# Minibinder variants against a bacterial ABC transporter ATP-binding protein

The target is a bacterial ABC transporter ATP-binding protein.

Target sequence: MNDTGPDTLLFEDVAIAFEQGRRVLDGLSAQVSTRELTFIAGASGSGKSVLCRLAVGLLKPQAGKVTLFGERVDTQPERTLVTLRRRAPYLVQGPALLDWRTLRENVRLADPNAPEEAVETALEKVGLKEWADRLPPELGPGAKKRAAIARALVLKPRYLLLDEPTTGLDRRAAMQVEAVLASLKEQGLGALVVSHDYRQLRGIADRVLVVAKGRNAYLGSPEGFLESPAPELRTLTAPFMEGATDG

Starting binder sequence: MTNEEKAIKELKMLVKMYEKHFKKMEKEFKEQLAKIESKKERKRFIFDYEQKLVEFFNTMNQFATMIIFWFK

The two are predicted to dock like this:
């Protein structure tokens, strides 16, 4: 059944800890549009990937609320969350494709009843239509990532969650993945992207959410993030600062 | 010929693929961990790796579910 709820992901005073005394999120609140590209920034282990898991109910918060498309995520049974994840697929780092199946067959795994044209359109949106009958070992890692995105597109999602989607890719391959995300955003499909390389934010991201000390330290434009004098943000941006003090 | 036999064959291939990738992940983890001297940073790196392992096996489970559904 189609859900026509609002295009938002909302965290309200979210807290979660692993092991006694180790708090990862400590009252995090944020609202982002699922039609935009939102990049999550923060130090290693600051809770970036935890937010993605909370967004689709792979983790449950110990306090606070998580709402996606107007539906509470934190209170739903697993059966309901399986359906929700089809509308907001979570793409992780690691093997994304079955090596013994063609790209066409891999994409169709998302929905065995999908018409062939939907599968071909999904591959075309990621620039892989001519490769549909190739096996994954014939592709580089960037193309494999784009094929996994195509599989998610067959679900006709309202949002994508990507955990470090360009890590380990050379610059050209990373730019191709980023160009796909930008193109999908122009069609109304946003994404939540966990990343630790902030060099490309100005051309790609609509918003940056910074997680520091288990809280929302910043939510705004990539320019505001990159140029912020705030100490918690400068620690993250310092390697990318050039000429910021000229004026 | 049976859908059950096809599903078992596909699941065996899936397990083999994930075993191969797990070995690669373990090798890379050991190599990167060896480069980290700070006790605090090593504990953080191990925690991050554990989270990656959880997602790695969750993805395997998702494939297994799709394969079983596809061949029923």
């Amino acid at each position: 059944m189609n859900d026509t709820g609002p295009d938002t992901l909302l965290f309200e005073d979210v807290a979660i800890a692993f092991e006694q005394g180790r708090r990862v999120l400590d009252g995090l609140s944020a609202q982002v549009s699922t039609r935009e590209l939102t990049f999550i920034a923060g130090a290693s282990g600051s809770g970036k990937s935890v937010l993605c898991r909370l967004a689709v109910g792979l983790l449950k918060p110990q306090a606070g609320k998580v709402t996606l498309f107007g539906e509470r995520v934190d209170t739903q049974p697993e059966r309901t969350l399986v359906t929700l994840r089809r509308r907001a697929p979570y793409l992780v780092q690691g093997p994304a494709l079955l090596d013994w199946r063609t790209l066409r067959e891999n994409v169709r795994l998302a929905d065995p009843n999908a018409p062939e044209e939907a599968v071909e359109t999904a591959l075309e949106k990621v620039g892989l239509k001519e490769w549909a009958d190739r096996l994954p070992p014939e592709l580089g890692p960037g193309a494999k990532k784009r094929a996994a995105i195509a599989r998610a597109l067959v679900l006709k999602p309202r949002y994508l969650l990507l955990d470090e989607p360009t890590t380990g890719l050379d610059r050209r391959a990373a730019m191709q993945v980023e160009a796909v995300l930008a193109s999908l955003k122009e069609q109304g499909l946003g994404a939540l992207v966990v990343s630790h390389d902030y060099r490309q934010l100005r051309g790609i991201a609509d918003r940056v959410l910074v997680v520091a000390k288990g809280r929302n330290a910043y939510l705004g434009s990539p320019e505001g993030f990159l140029e912020s004098p705030a100490p918690e943000l400068r620690t993250l941006t310092a390697p990318f600062m050039e000429g910021a003090t000229d004026g | 010929m049976t859908n059950e036999e096809k599903a078992i064959k596909e699941l065996k291939m899936l397990v083999k693929m994930y075993e191969k990738h797990f070995k690669k992940m373990e090798k890379e983890f050991k190599e990167q961990l060896a480069k980290i001297e700070s006790k605090k940073e090593r504990k953080r790196f191990i925690f991050d790796y554990e989270q990656k392992l959880v997602e790695f096996f969750n993805t395997m489970n998702q494939f297994a579910t799709m394969i079983i559904f596809w061949f029923k």

All structures and binding outcomes described here are computed predictions, not measurements.

## Round 1: R44N

R44N replaces an arginine in binder helix 2 with a shorter, neutral amide. The starting design cannot be placed reliably on the target, so the contacts of R44 are unknown. The mutation is predicted to improve binding and is carried forward. Binder N44 hydrogen-bonds to target R22 and rests against target G45. An arginine here might be repelled by R22, whereas asparagine can accept a hydrogen bond from it.

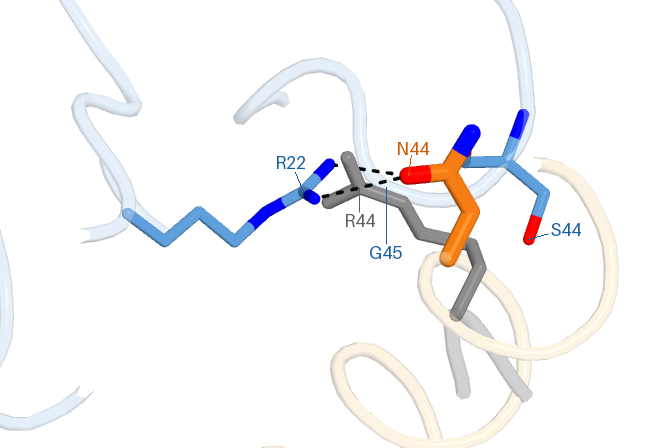
R44N beside target R22, S44 and G45, with the old side chain in gray, the new one in orange and target residues in blue. Dashes in these pictures mark polar contacts in a single prediction; a bond that most other predictions lack is treated as absent in the text.

## Round 2: E50R

E50R reverses the charge of a helix 2 residue that has no persistent contact with the target. The modelled interaction is about as strong as in the best design so far, and E50 stays. The arginine finds no lasting partner either, which probably explains why the charge matters little. Elsewhere, binder M17 loses its contact with target W100.

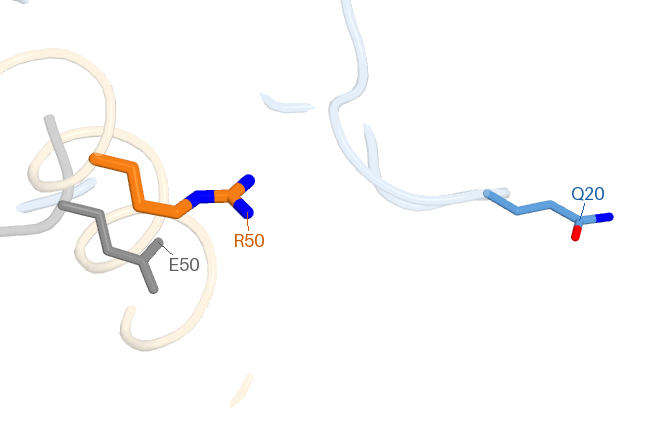
E50R shown with target Q20.

## Round 3: N58I

Binder N58, in helix 2, does not consistently touch the target, and N58I exchanges its amide for a branched hydrocarbon. The result is a large predicted gain, and the mutation is kept. I58 packs against target L58. Binder V54 now meets target R53, binder E55 hydrogen-bonds to target S49 and binder M17 reaches target L98, while binder L14 leaves target W100. The added hydrophobic contact may help seat both helices.

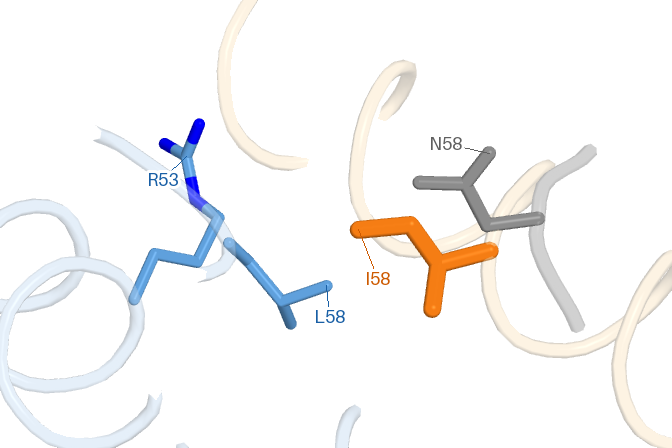
N58I with target R53 and L58.

## Round 4: H21Y

In helix 1, binder H21 lies against target P95, and H21Y gives it a larger aromatic side chain. Predicted binding is essentially unchanged, so histidine is retained. Y21 covers the same proline, and binder F56 adds contacts with target Q93 and G94. Either ring seems to offer P95 an adequate surface.

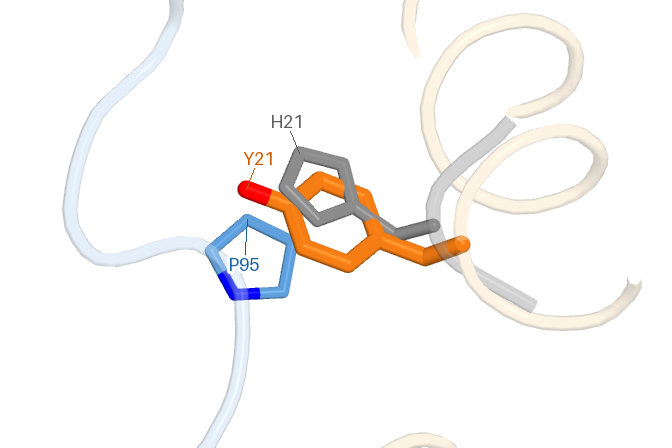
H21Y next to target P95.

## Round 5: F63W

F63W enlarges a helix 2 side chain that nestles among target A96, L97, L98, L109 and R151. By the model, this variant is far less likely to bind, and it is set aside. W63 keeps the leucine and arginine contacts but loses A96. This largely hydrophobic pocket probably fits a phenyl ring closely and accommodates the bulkier indole poorly.

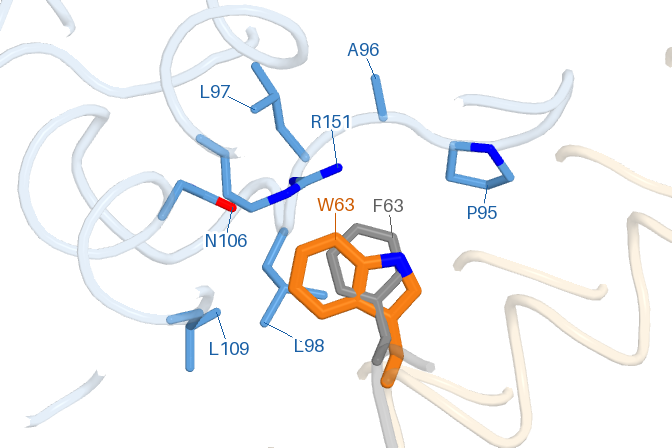
F63W among target A96, L97, L98, L109 and R151.

## Round 6: M13L

Binder M13, in helix 1, leans on target W100. M13L substitutes a branched side chain of similar size. The model shows no appreciable change in binding, and M13 remains. Leucine also contacts W100, suggesting that either nonpolar residue can cover this part of the indole.

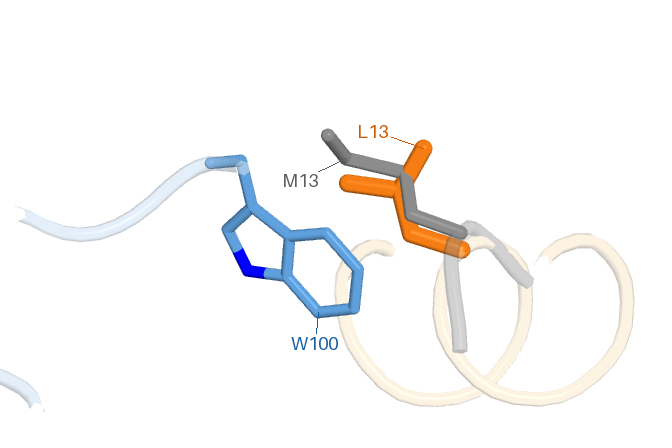
M13L beside target W100.

## Round 7: Q51L

Q51L removes the amide through which binder Q51, in helix 2, hydrogen-bonds to target R53. The modelled interaction gets weaker, so the mutation is dropped. L51 only grazes target V50 and R53. Binder M17 also loses target P95, and binder E55 loses its hydrogen bond to target S49. Leucine appears to give up a polar interaction while offering little packing in return.

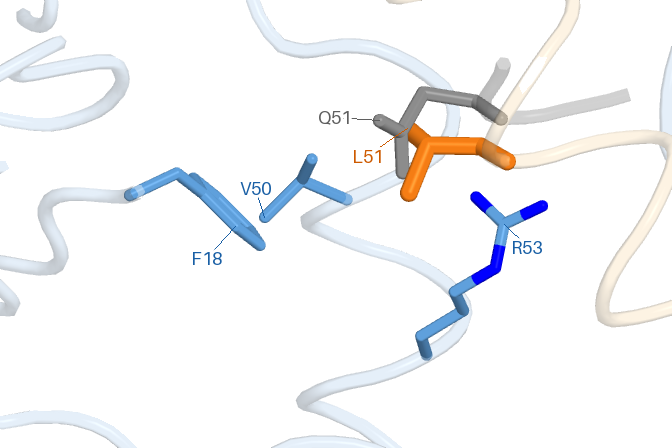
Q51L with target F18, V50 and R53.

## Round 8: F56A

Binder F56, in helix 2, sits against target P95, and F56A cuts it back to a methyl group. The variant is more likely to bind, by the model, and becomes the best design so far. A56 has no stable target contact. The salt bridge from binder E55 to target R53 disappears, as do the contacts of binder M17 with target W100 and binder F63 with target A96. These losses do not explain the gain, although removing the ring might relieve crowding near P95.

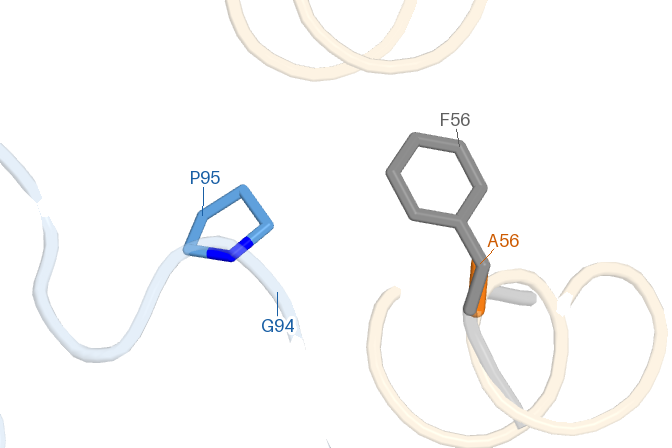
F56A near target G94 and P95.

## Round 9: T59S/F71Y

T59S/F71Y removes a methyl group and adds a hydroxyl, both in helix 2. Beforehand, binder T59 lightly brushes target V92 and P95, and binder F71 just reaches target R101. The pair is predicted to improve binding, and both mutations are carried forward. S59 has only marginal contact with V92, as does Y71 with R101.

Elsewhere, binder Q62 gains a hydrogen bond to the backbone of target Y90, and binder M17 and F63 regain target W100 and A96, respectively. The benefit may therefore come from a better fit of other residues, and it cannot be assigned to either mutation alone.

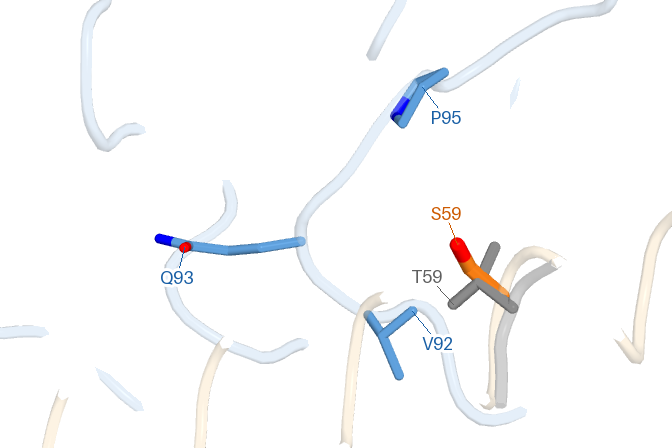
T59S with target V92, Q93 and P95.

## Round 10: E10H

Binder E10, in helix 1, packs against target W100, hydrogen-bonds to it and forms a salt bridge with target R101. E10H replaces the carboxylate with a mostly neutral ring. This brings a predicted loss and is not adopted. H10 preserves only the hydrogen bond to W100. Binder W70 also parts from R101, while binder E55 comes against target D163. Losing the charge pair and the tryptophan packing probably accounts for the decline.

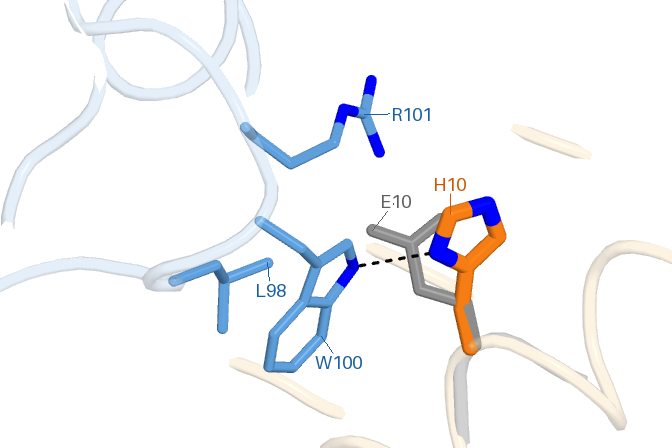
E10H beside target L98, W100 and R101.

## Round 11: E10Q

E10Q keeps the approximate shape of the glutamate that engages target W100 and R101 but removes its charge. It is predicted to impair binding, and E10 stays. Q10 retains both the hydrogen bond and the packing with W100, but the salt bridge is gone and binder W70 again loses R101. This close comparison points to the negative charge as an important feature of the position.

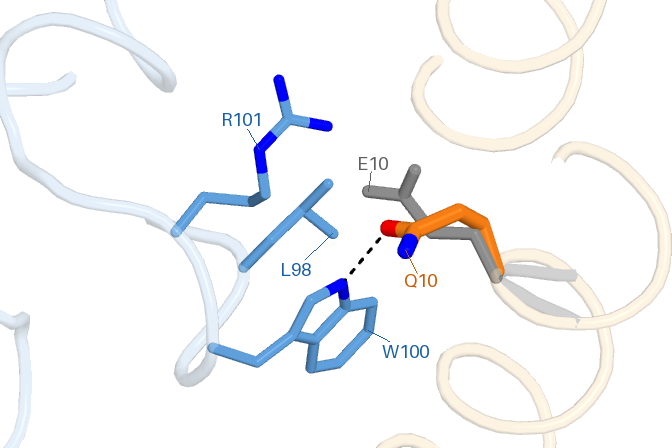
E10Q with target L98, W100 and R101.

## Round 12: W70V

Near the end of helix 2, binder W70 spreads across target R101, R108, L109 and P112. W70V makes this side chain much smaller. By the model, the variant is about as likely to bind as the best design so far, which keeps W70. V70 merely skims R101, L109 and P112, while binder Y71 gains a hydrogen bond to R101. That bond may offset the lost packing, or the tryptophan may contribute less than its size suggests.

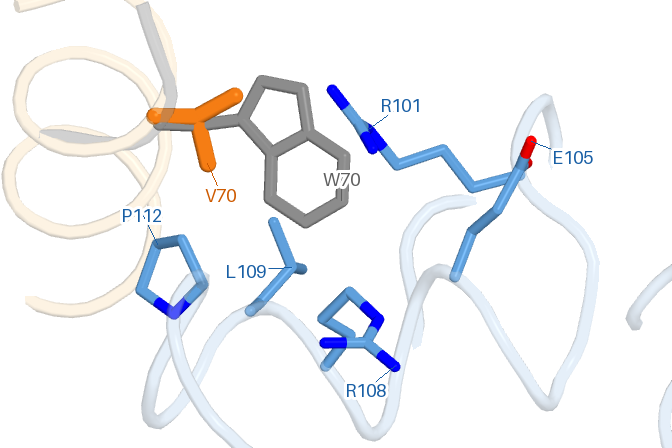
W70V among target R101, E105, R108, L109 and P112.

## Round 13: E10Y

E10Y puts a bulky phenol in place of the glutamate that bonds with target W100 and R101. The modelled interaction gets much weaker, and the variant is discarded. Y10 still rests on W100 but makes neither the hydrogen bond nor the salt bridge. Binder Q62 also loses its bond to the target Y90 backbone, and binder M66 loses target R151. Histidine and glutamine both keep the W100 hydrogen bond, which may be why they cost less.

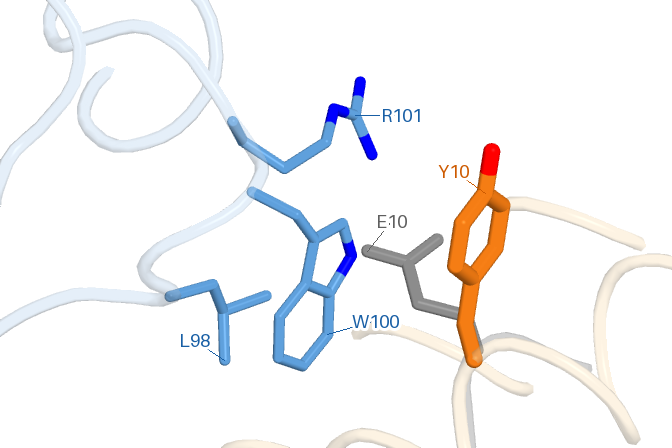
E10Y next to target L98, W100 and R101.

## Round 14: M17V/M66I

Binder M17, in helix 1, contacts target P95, L98 and W100, and binder M66, in helix 2, contacts target L109 and R151. M17V/M66I makes both shorter and β-branched. The predicted loss is large, and both methionines are retained. V17 no longer reaches L98, and I66 no longer reaches R151. Binder I58 also loses target R53, and binder Q62 loses its hydrogen bond to target Y90. Methionine's reach and flexibility probably matter at one or both sites, but their effects cannot be separated here.

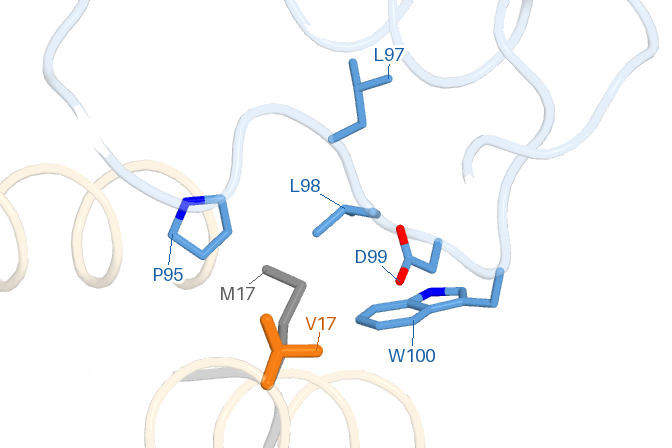
M17V with target P95, L97, L98, D99 and W100.

## Round 15: F69N

F69N places a small polar residue near the end of helix 2, where binder F69 lies on target P112. Predicted binding holds about level, and F69 is kept. N69 makes only glancing contact with the proline, so close packing here seems to add little.

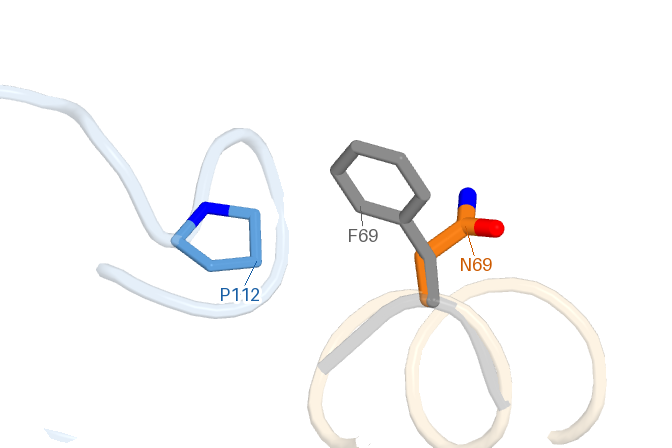
F69N beside target P112.

## The best design and what the predictions favor

The best design overall comes from round 9 and carries R44N/F56A/N58I/T59S/F71Y. By the model, it is far more likely to bind than the starting design, and its interface is predicted with confidence.

Final binder sequence: MTNEEKAIKELKMLVKMYEKHFKKMEKEFKEQLAKIESKKERKNFIFDYEQKLVEAFISMNQFATMIIFWYK

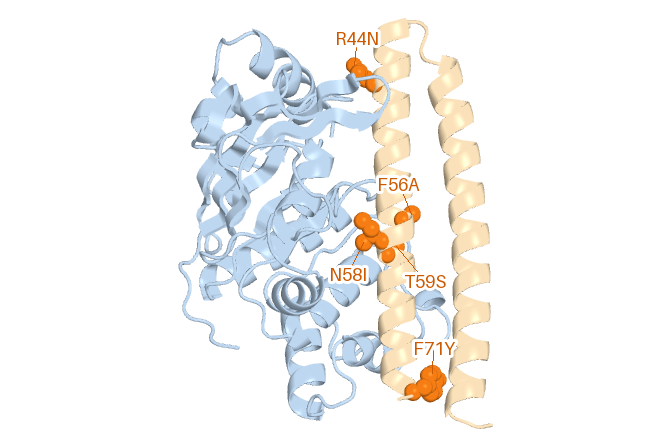
The whole final complex, with the target in pale blue, the binder in pale orange and side chains that differ from the start as orange spheres.

On helix 1, the predictions favor glutamate at position 10, where it engages both target W100 and R101. They accept methionine or leucine at 13 against target W100, and histidine or tyrosine at 21 against target P95.

On helix 2, they favor neutral amides at 44 and 51 to hydrogen-bond with target R22 and R53. Further along, they favor closely fitting hydrophobic residues: isoleucine at 58 against target L58, and phenylalanine at 63 among target A96, L97 and L98. Alanine is preferred to phenylalanine at 56, and binder S59 and Y71 are supported as a pair. Binder F47, D48, E55 and Q62 also line the modelled interface, but their importance is untested.

The predictions argue against removing the charge at binder position 10, especially with tyrosine, and against leucine at 51, tryptophan at 63, or shortening M17 and M66 together. Binder positions 50, 69 and 70 each tolerate the substitution tried, with no clear predicted gain.